Engineer: The target is a nuclease from Pseudomonadota bacteria, and the binder is a nanobody. The site is a largely helical surface where hydrophobic side chains lie among polar and charged ones.

Target sequence: MRLVIFLLTLSALGQSAFAETVITGDQFRVVDGDTVHIGSHKIRLIGIDAPERHQQCRNDENIRWDCGRVATDMLAGMLESADGGIRCVITGRDKYQRLLGTCYANMGDGGSVEGGIDVQKALIRSGFAVAEYADQYIPDEEAARKAERGIWSGCFTRPKKWRRKHRDCD

Starting nanobody: QVQLQESGGGLVQPGGSLRLSCAASGFTFSDYFMSWVRQAPGEGREWVSSINWDGYFKYYADSVKGRFTIARDNVKNTLYLLMDSLKSDDTAVYYCARSPGLGLYSSWGQGTQVTVSS

Predicted structure:
Amino acid sequence: MRLVIFLLTLSALGQSAFAETVITGDQFRVVDGDTVHIGSHKIRLIGIDAPERHQQCRNDENIRWDCGRVATDMLAGMLESADGGIRCVITGRDKYQRLLGTCYANMGDGGSVEGGIDVQKALIRSGFAVAEYADQYIPDEEAARKAERGIWSGCFTRPKKWRRKHRDCD
Amino acid sequence: QVQLQESGGGLVQPGGSLRLSCAASGFTFSDYFMSWVRQAPGEGREWVSSINWDGYFKYYADSVKGRFTIARDNVKNTLYLLMDSLKSDDTAVYYCARSPGLGLYSSWGQGTQVTVSS
């Protein structure tokens, strides 16, 4: 409601204002490892690709684990840790009418990163998403891979290939 | 050699509290996720809680959310679990685990018994 009020005051200046679109909230539903709903807004986290909700990976003992479900839980836990709320900066829409955005977790207090922690960056560094569609998170993926975190602890199919029914670790 | 040693378990009444500790050695503690996993008699291991390497992100099983708090001290190389509002269903051996990431485990402690009984 207050975001609408700010947009209305910009419109009262008599022109189409290109204000930064920011969605904030503390009520959310995580759909999968790269998609979150905040209120009625469906937001796709840009620059990353997470294991699909039903995707399985292999661990370092070559045992299957539900990496898609765990990636979903990982995102949910990051957002639940945001005592200061969640802020998503929107830069577009995809062909499925989801908002494309970068989301930040505000951890509440004074030791935290200004503007909040970049959730996409945290997911990749944790080994629960891959850098895809942009270059900005490639160094974070490299850090996760070198540390053998999450999906990097064993064999997995990149989510894009998995969606196309390719299975590298079968 | 990786060593994880849990302590702080015991017998407690329903509604009571316990604080578990896990002393870590033999690896760079601040590089790893750490987890608590529990096992009730005759059951498989159940994930309880995890915390990332710097402590900013904390994760809880639905069964313990709002009652348990995970914490770490990277100076003392110690993992903690503060358990409040304990229920009989919380009765289990609680294990400290070094994690490459959420839901994954590479080393385990010996466990500490928590018994919640009237």

Numbering runs sequentially along each chain, with no antibody scheme. How do the two meet?

Analyst: All structures and effects on binding here are computed predictions, not measurements. In the binder's CDR1, Phe33 rests against target Met74 and Ser126. CDR2 presents the aromatic residues Trp53, Tyr56, Phe57 and Tyr59, and CDR3 adds Leu102 and Leu104. Framework Lys65 forms a salt bridge with target Glu80. Each step is compared with the reference, the best design so far.

Engineer: In the model, does p.Leu104Val tighten or loosen the complex?

Analyst: It loosens the modelled complex. Leu104 in CDR3 lies against target Trp65 and Gly150, while the valine variant has no reliable placement. Valine is also hydrophobic but is shorter, so reach may matter here.

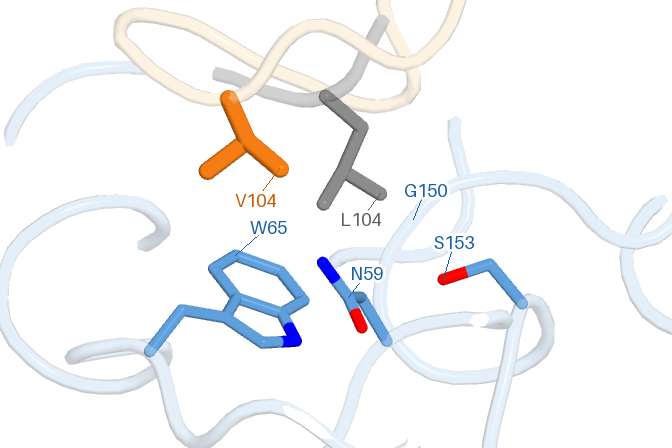
The p.Leu104Val replacement near target Trp65 and Gly150, with the old side chain gray, the new one orange and target residues blue. Throughout, dashed lines are the polar contacts of just the one model drawn; the text goes by what most predictions agree on, which may be fewer bonds.

Engineer: Could p.Phe33Asn in CDR1 boost binding?

Analyst: No, predicted binding falls sharply. The phenylalanine ring covers target Met74 and Ser126, and with asparagine the binding geometry becomes uncertain. A small polar amide is probably a poor partner for methionine.

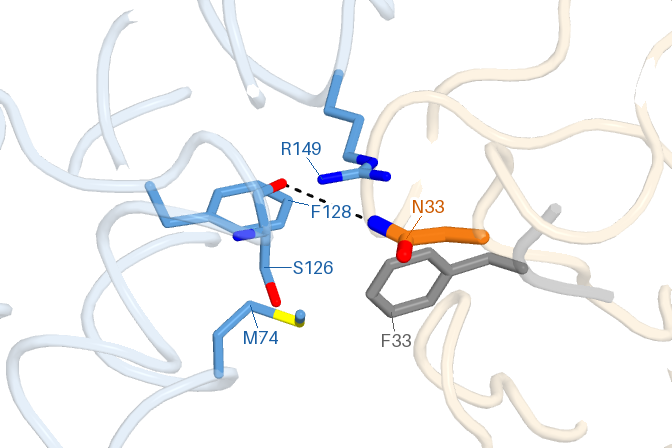
The p.Phe33Asn replacement beside target Met74, Ser126 and Phe128.

Engineer: Is p.Gly101Asp expected to keep, gain or lose binding?

Analyst: It is expected to lose a great deal. Gly101 in CDR3 only grazes target Phe128 and Gly150. The variant cannot be placed confidently, but aspartate may crowd this spot, bury a charge or restrict the loop's shape.

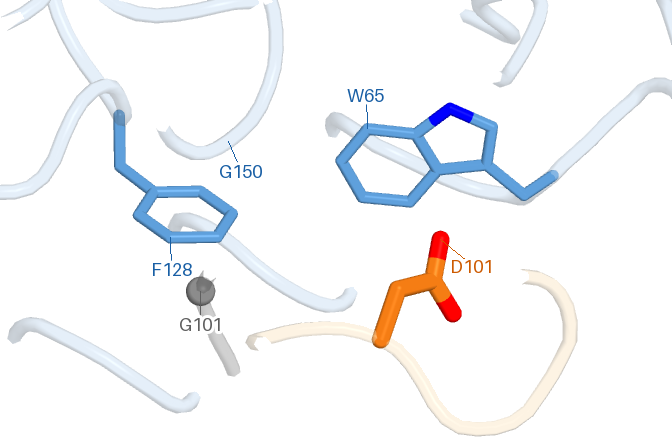
The p.Gly101Asp variant laid onto the reference pose, near target Trp65, Phe128 and Gly150.

Engineer: Does p.Trp53Pro with p.Leu102Ile give better affinity than the reference has?

Analyst: No, far poorer predicted affinity. In the reference, Trp53 lies across target Arg125, Ser126 and Arg149, and Leu102 meets target Val70, Asp73 and Met74. Proline removes a broad aromatic face from CDR2, and isoleucine moves a branch closer to the CDR3 backbone. No dependable complex emerges, and this step cannot separate the two effects.

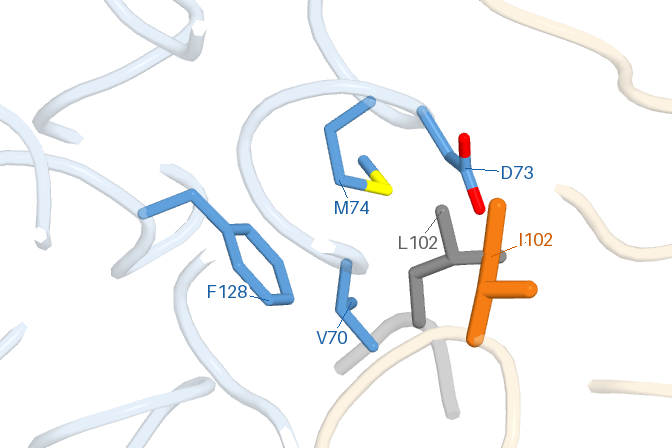
The p.Leu102Ile replacement beside target Val70, Asp73 and Met74.

Engineer: Do p.Phe33Gln and p.Lys58Gly make it bind better?

Analyst: No, it is predicted to bind much worse, with no clear docking. Glutamine puts a polar group where the ring meets target Met74. Lys58 in CDR2 hydrogen-bonds to target Ser81 through its backbone, which glycine could also do, though added flexibility might unsettle the bond. Either replacement could be responsible.

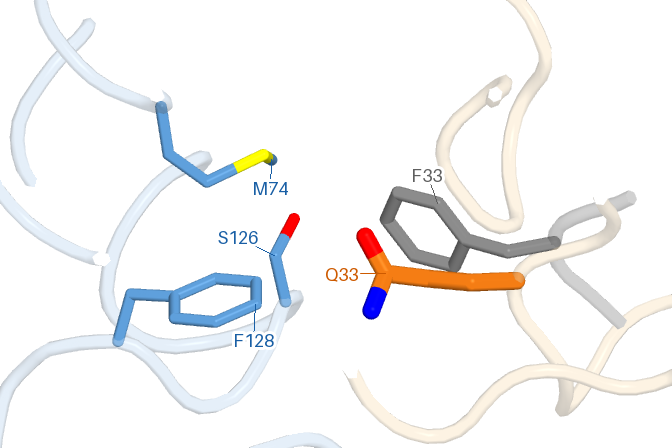
The p.Phe33Gln replacement near target Met74, Ser126 and Phe128.

Engineer: Does p.Trp53Pro with p.Tyr56Asp tighten or loosen the complex?

Analyst: It greatly loosens the modelled complex, leaving its arrangement in doubt. Besides losing the ring that faces the target arginines, CDR2 trades the tyrosine lying on target Ile117 for a carboxylate. A charge seems ill suited to that hydrophobic neighbour, but its share of the loss is unknown.

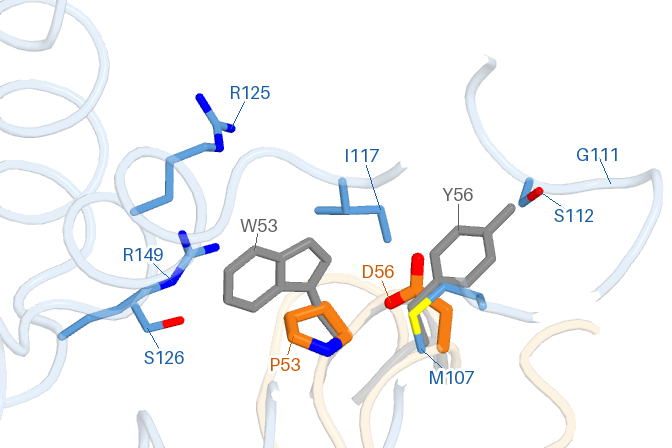
The p.Trp53Pro and p.Tyr56Asp variant laid onto the reference pose, near target Ile117, Arg125, Ser126 and Arg149.

Engineer: Could p.Trp53Gln alone strengthen binding?

Analyst: No, computed binding drops steeply, and the binder finds no convincing position. Tryptophan offers a flat surface to target Arg125, Ser126 and Arg149. Arginine often lies well against aromatic rings, and a flexible amide probably cannot supply that support.

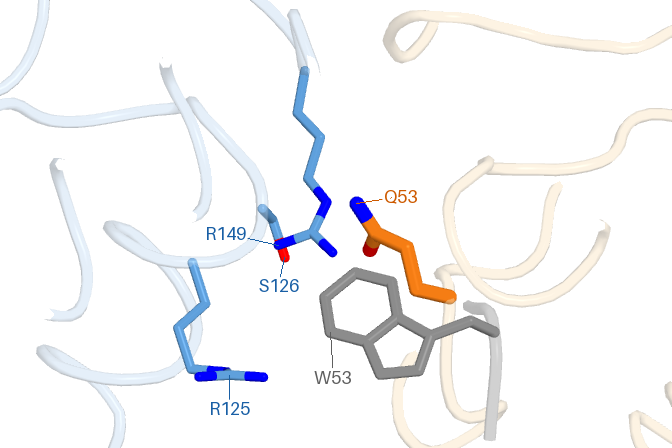
The p.Trp53Gln replacement beside target Arg125, Ser126 and Arg149.

Engineer: Should p.Leu104Asn keep, gain or lose binding?

Analyst: It is predicted to lose binding. Asparagine is near leucine in size but polar, and the contacts with target Trp65 and Gly150 give way to an uncertain pose. Taken with valine, this suggests the position needs both reach and hydrophobicity.

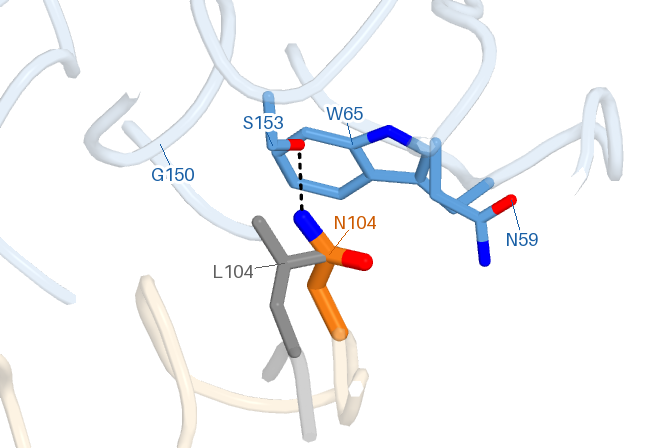
The p.Leu104Asn replacement near target Trp65 and Gly150.

Engineer: Does p.Phe57Val with p.Pro100Trp improve on the reference's affinity?

Analyst: No, expected affinity is far poorer. Phe57 in CDR2 nestles among target Met78, Met107, Ile117 and Ala122, while Pro100 in CDR3 skims target Glu148, Arg149 and Gly150. Valine may underfill the hydrophobic patch, or tryptophan may crowd the loop. With both changed and no trustworthy pose, the cause stays open.

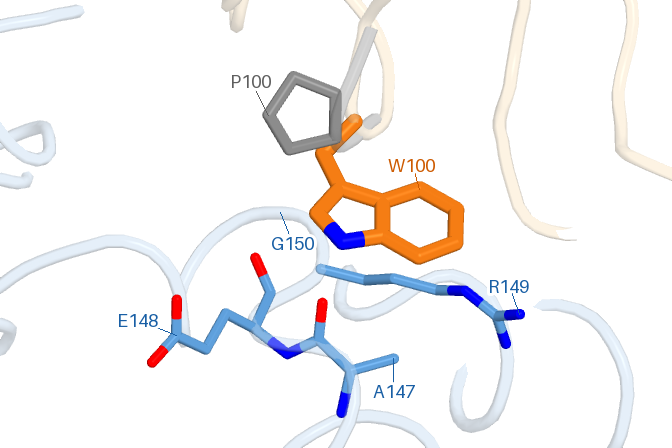
The p.Pro100Trp replacement laid onto the reference pose, near target Glu148, Arg149 and Gly150.

Engineer: Is binding any better with p.Trp53Pro and p.Leu102Gly?

Analyst: No, it is far worse in the prediction, with no settled placement. Glycine removes the side chain touching target Val70, Asp73 and Met74, while proline again takes away the ring facing the arginines. The pair does not reveal what glycine alone costs.

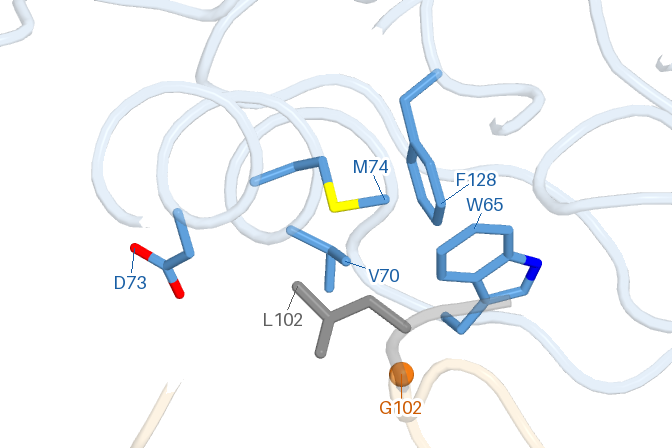
The p.Leu102Gly replacement laid onto the reference pose, near target Val70, Asp73 and Met74.

Engineer: Do p.Phe33Met and p.Trp53Phe tighten or loosen the complex?

Analyst: They tighten the modelled complex greatly, and both carry forward into a new reference. Met33 keeps the contact with target Met74, though not Ser126, and Phe53 still meets target Arg125, Ser126 and Arg149. Elsewhere, binder Asp31 gains a contact with target Ala147 and a salt bridge to Arg149. Binder Phe57 now reaches target Ala105, while binder Leu104 loses target Gly150. The slimmer hydrophobic side chains may let the loops settle more favorably, but neither replacement can take the credit alone.

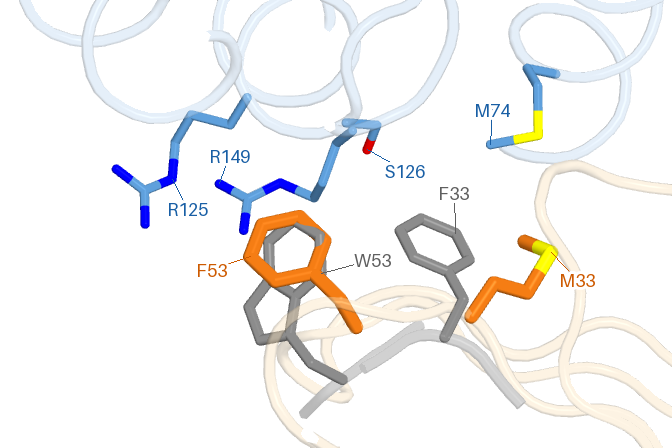
The p.Phe33Met and p.Trp53Phe replacements beside target Met74, Arg125, Ser126 and Arg149.

Engineer: Could p.Asn52Ile with p.Phe53Tyr boost binding?

Analyst: No, predicted binding is much reduced. Asn52 in CDR2 lightly touches target Met74, Met78 and Ser126, and isoleucine brushes only Met74 and Ser126. Tyr53 keeps phenylalanine's partners, and binder Tyr59 even gains a hydrogen bond to the backbone of target Met74. These contacts do not explain so large a loss.

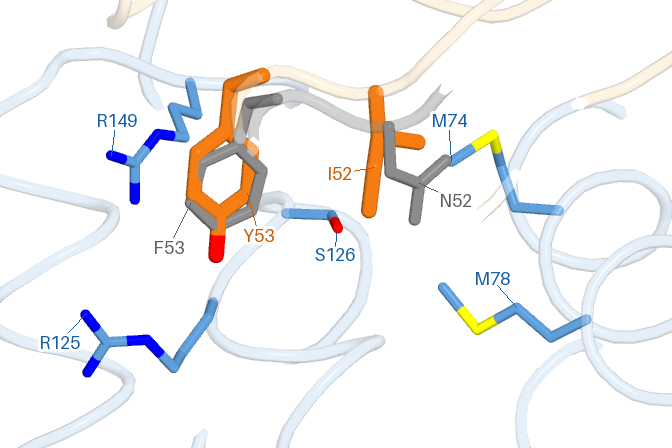
The p.Asn52Ile and p.Phe53Tyr replacements near target Met74, Met78, Arg125, Ser126 and Arg149.

Engineer: Would p.Asp31Asn with p.Phe53Pro keep, gain or lose binding?

Analyst: It is expected to lose heavily, and its docking is unresolved. Asp31 in CDR1 touches target Ala147 and pairs with Arg149, and neutral asparagine cannot form that salt bridge. Proline also removes the ring beside the same arginine, so the value of the charge is not isolated.

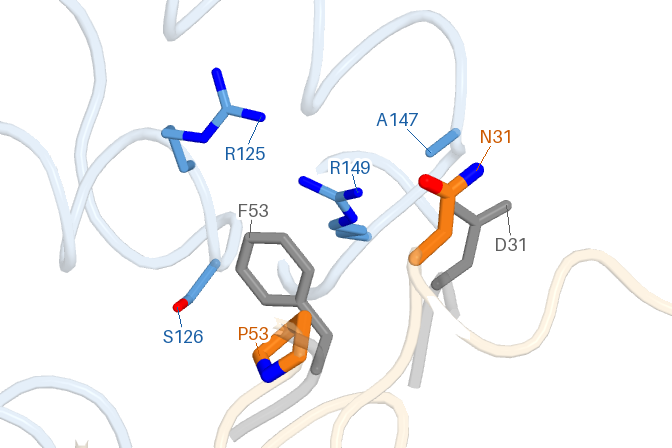
The p.Asp31Asn and p.Phe53Pro replacements near target Arg125, Ser126, Ala147 and Arg149.

Engineer: Do p.Asn52Phe and p.Gly101His give better affinity than the reference?

Analyst: No, much poorer computed affinity. Both turn glancing contacts into fuller ones: Phe52 presses on target Met74, Met78 and Ser126, and His101 on target Trp65, Val70 and Phe128. However, binder Leu104 loses target Trp65. The added bulk may disrupt existing packing that is worth more than the new contacts.

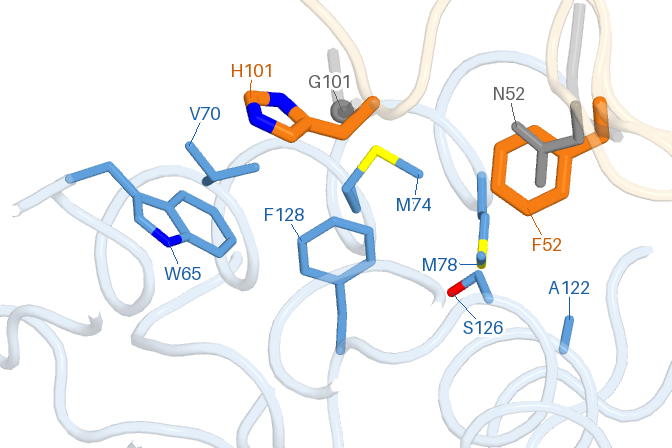
The p.Asn52Phe and p.Gly101His replacements among target Trp65, Val70, Met74, Met78, Ser126 and Phe128.

Engineer: Does p.Phe53Pro by itself make it bind better?

Analyst: No, it is predicted to bind far worse. Without the ring against target Arg125, Ser126 and Arg149, no credible pose remains, and proline may also distort CDR2. Proline here could therefore account for the earlier losses in pairs containing it, leaving their other replacements unjudged.

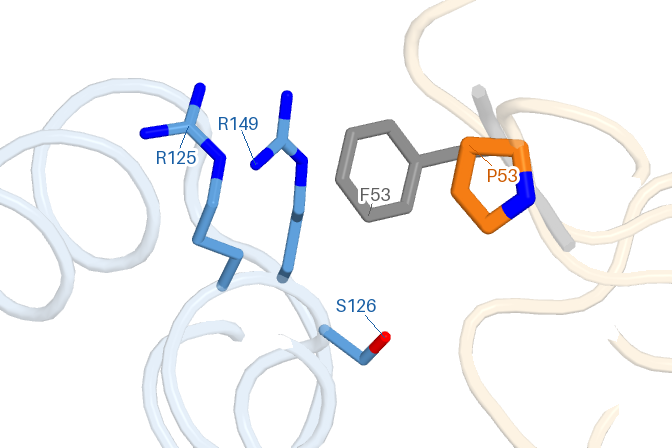
The p.Phe53Pro replacement beside target Arg125, Ser126 and Arg149.

Engineer: Does p.Tyr59Glu tighten or loosen the complex?

Analyst: It loosens the modelled complex severely, and the binder's position becomes uncertain. Tyr59 in CDR2 lies over target Gly77, where the absence of a side chain lets a ring approach the helix closely. Glutamate probably covers that surface poorly, and its charge may be unwelcome near target Asp73.

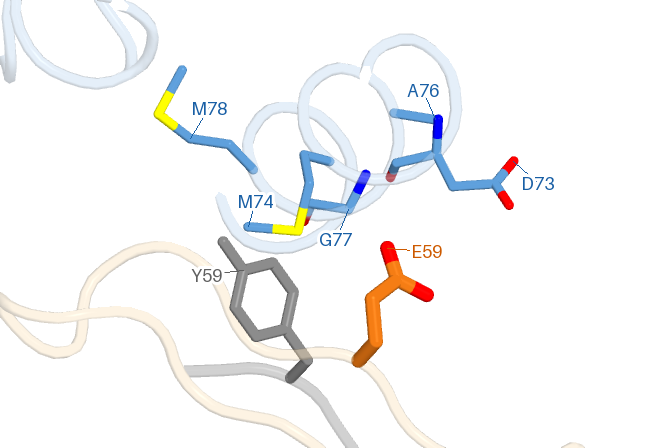
The p.Tyr59Glu replacement near target Asp73, Met74, Gly77 and Met78.

Engineer: Could p.Tyr56Leu boost binding?

Analyst: Yes, predicted binding improves, and the replacement joins the reference. Tyr56 in CDR2 leans on target Ile117, whereas leucine only brushes target Met107 and Ile117. A smaller hydrophobic residue may fit more easily here, but the lighter contact does not itself explain the gain.

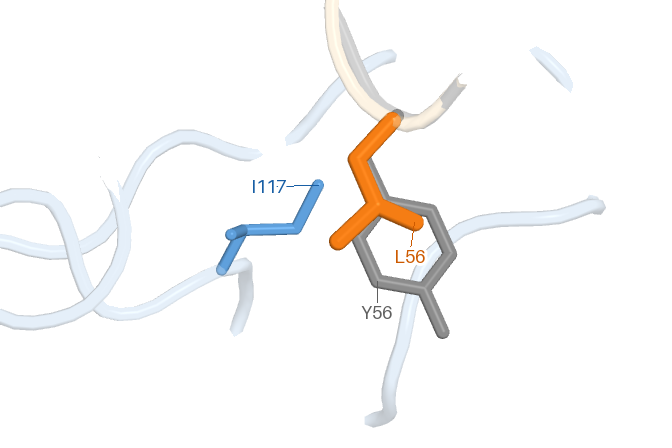
The p.Tyr56Leu replacement beside target Ile117.

Engineer: Which design comes out best overall?

Analyst: The one carrying p.Phe33Met, p.Trp53Phe and p.Tyr56Leu. It is predicted to bind far better than the start, with a confidently modelled interface.

Final sequence: QVQLQESGGGLVQPGGSLRLSCAASGFTFSDYMMSWVRQAPGEGREWVSSINFDGLFKYYADSVKGRFTIARDNVKNTLYLLMDSLKSDDTAVYYCARSPGLGLYSSWGQGTQVTVSS

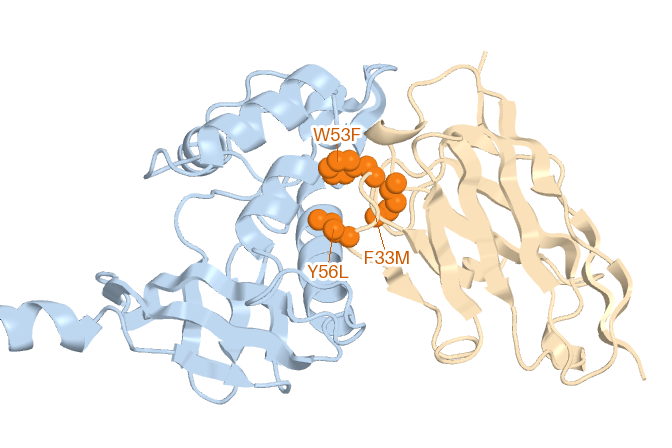
The whole final complex, with the target pale blue, the binder pale orange and side chains that differ from the start as orange spheres.

Engineer: What does this target want from a binder?

Analyst: The predictions favor well-fitted hydrophobic side chains across all three loops. Binder position 53 suits an aromatic ring against target Arg125, Ser126 and Arg149, and position 33 a nonpolar partner for target Met74. Phe53 with Met33 is the best pairing tried. Tyrosine is favored at 59 over target Gly77 and Met78, leucine at 104 against target Trp65 and Val70, and leucine over tyrosine at 56.

The modelled interface also rests on binder Phe57 amid target Met78, Ala105, Met107, Ile117 and Ala122, on Leu102 against target Met74, and on the salt bridge from Asp31 to target Arg149. None of those three is changed alone, so their requirements are less certain.

The predictions disfavor proline or glutamine at 53, asparagine at 33 or 104, the shorter valine at 104, and acidic residues at 59 or 101. They also disfavor enlarging 52 and 101 together, even though that adds contact with the target.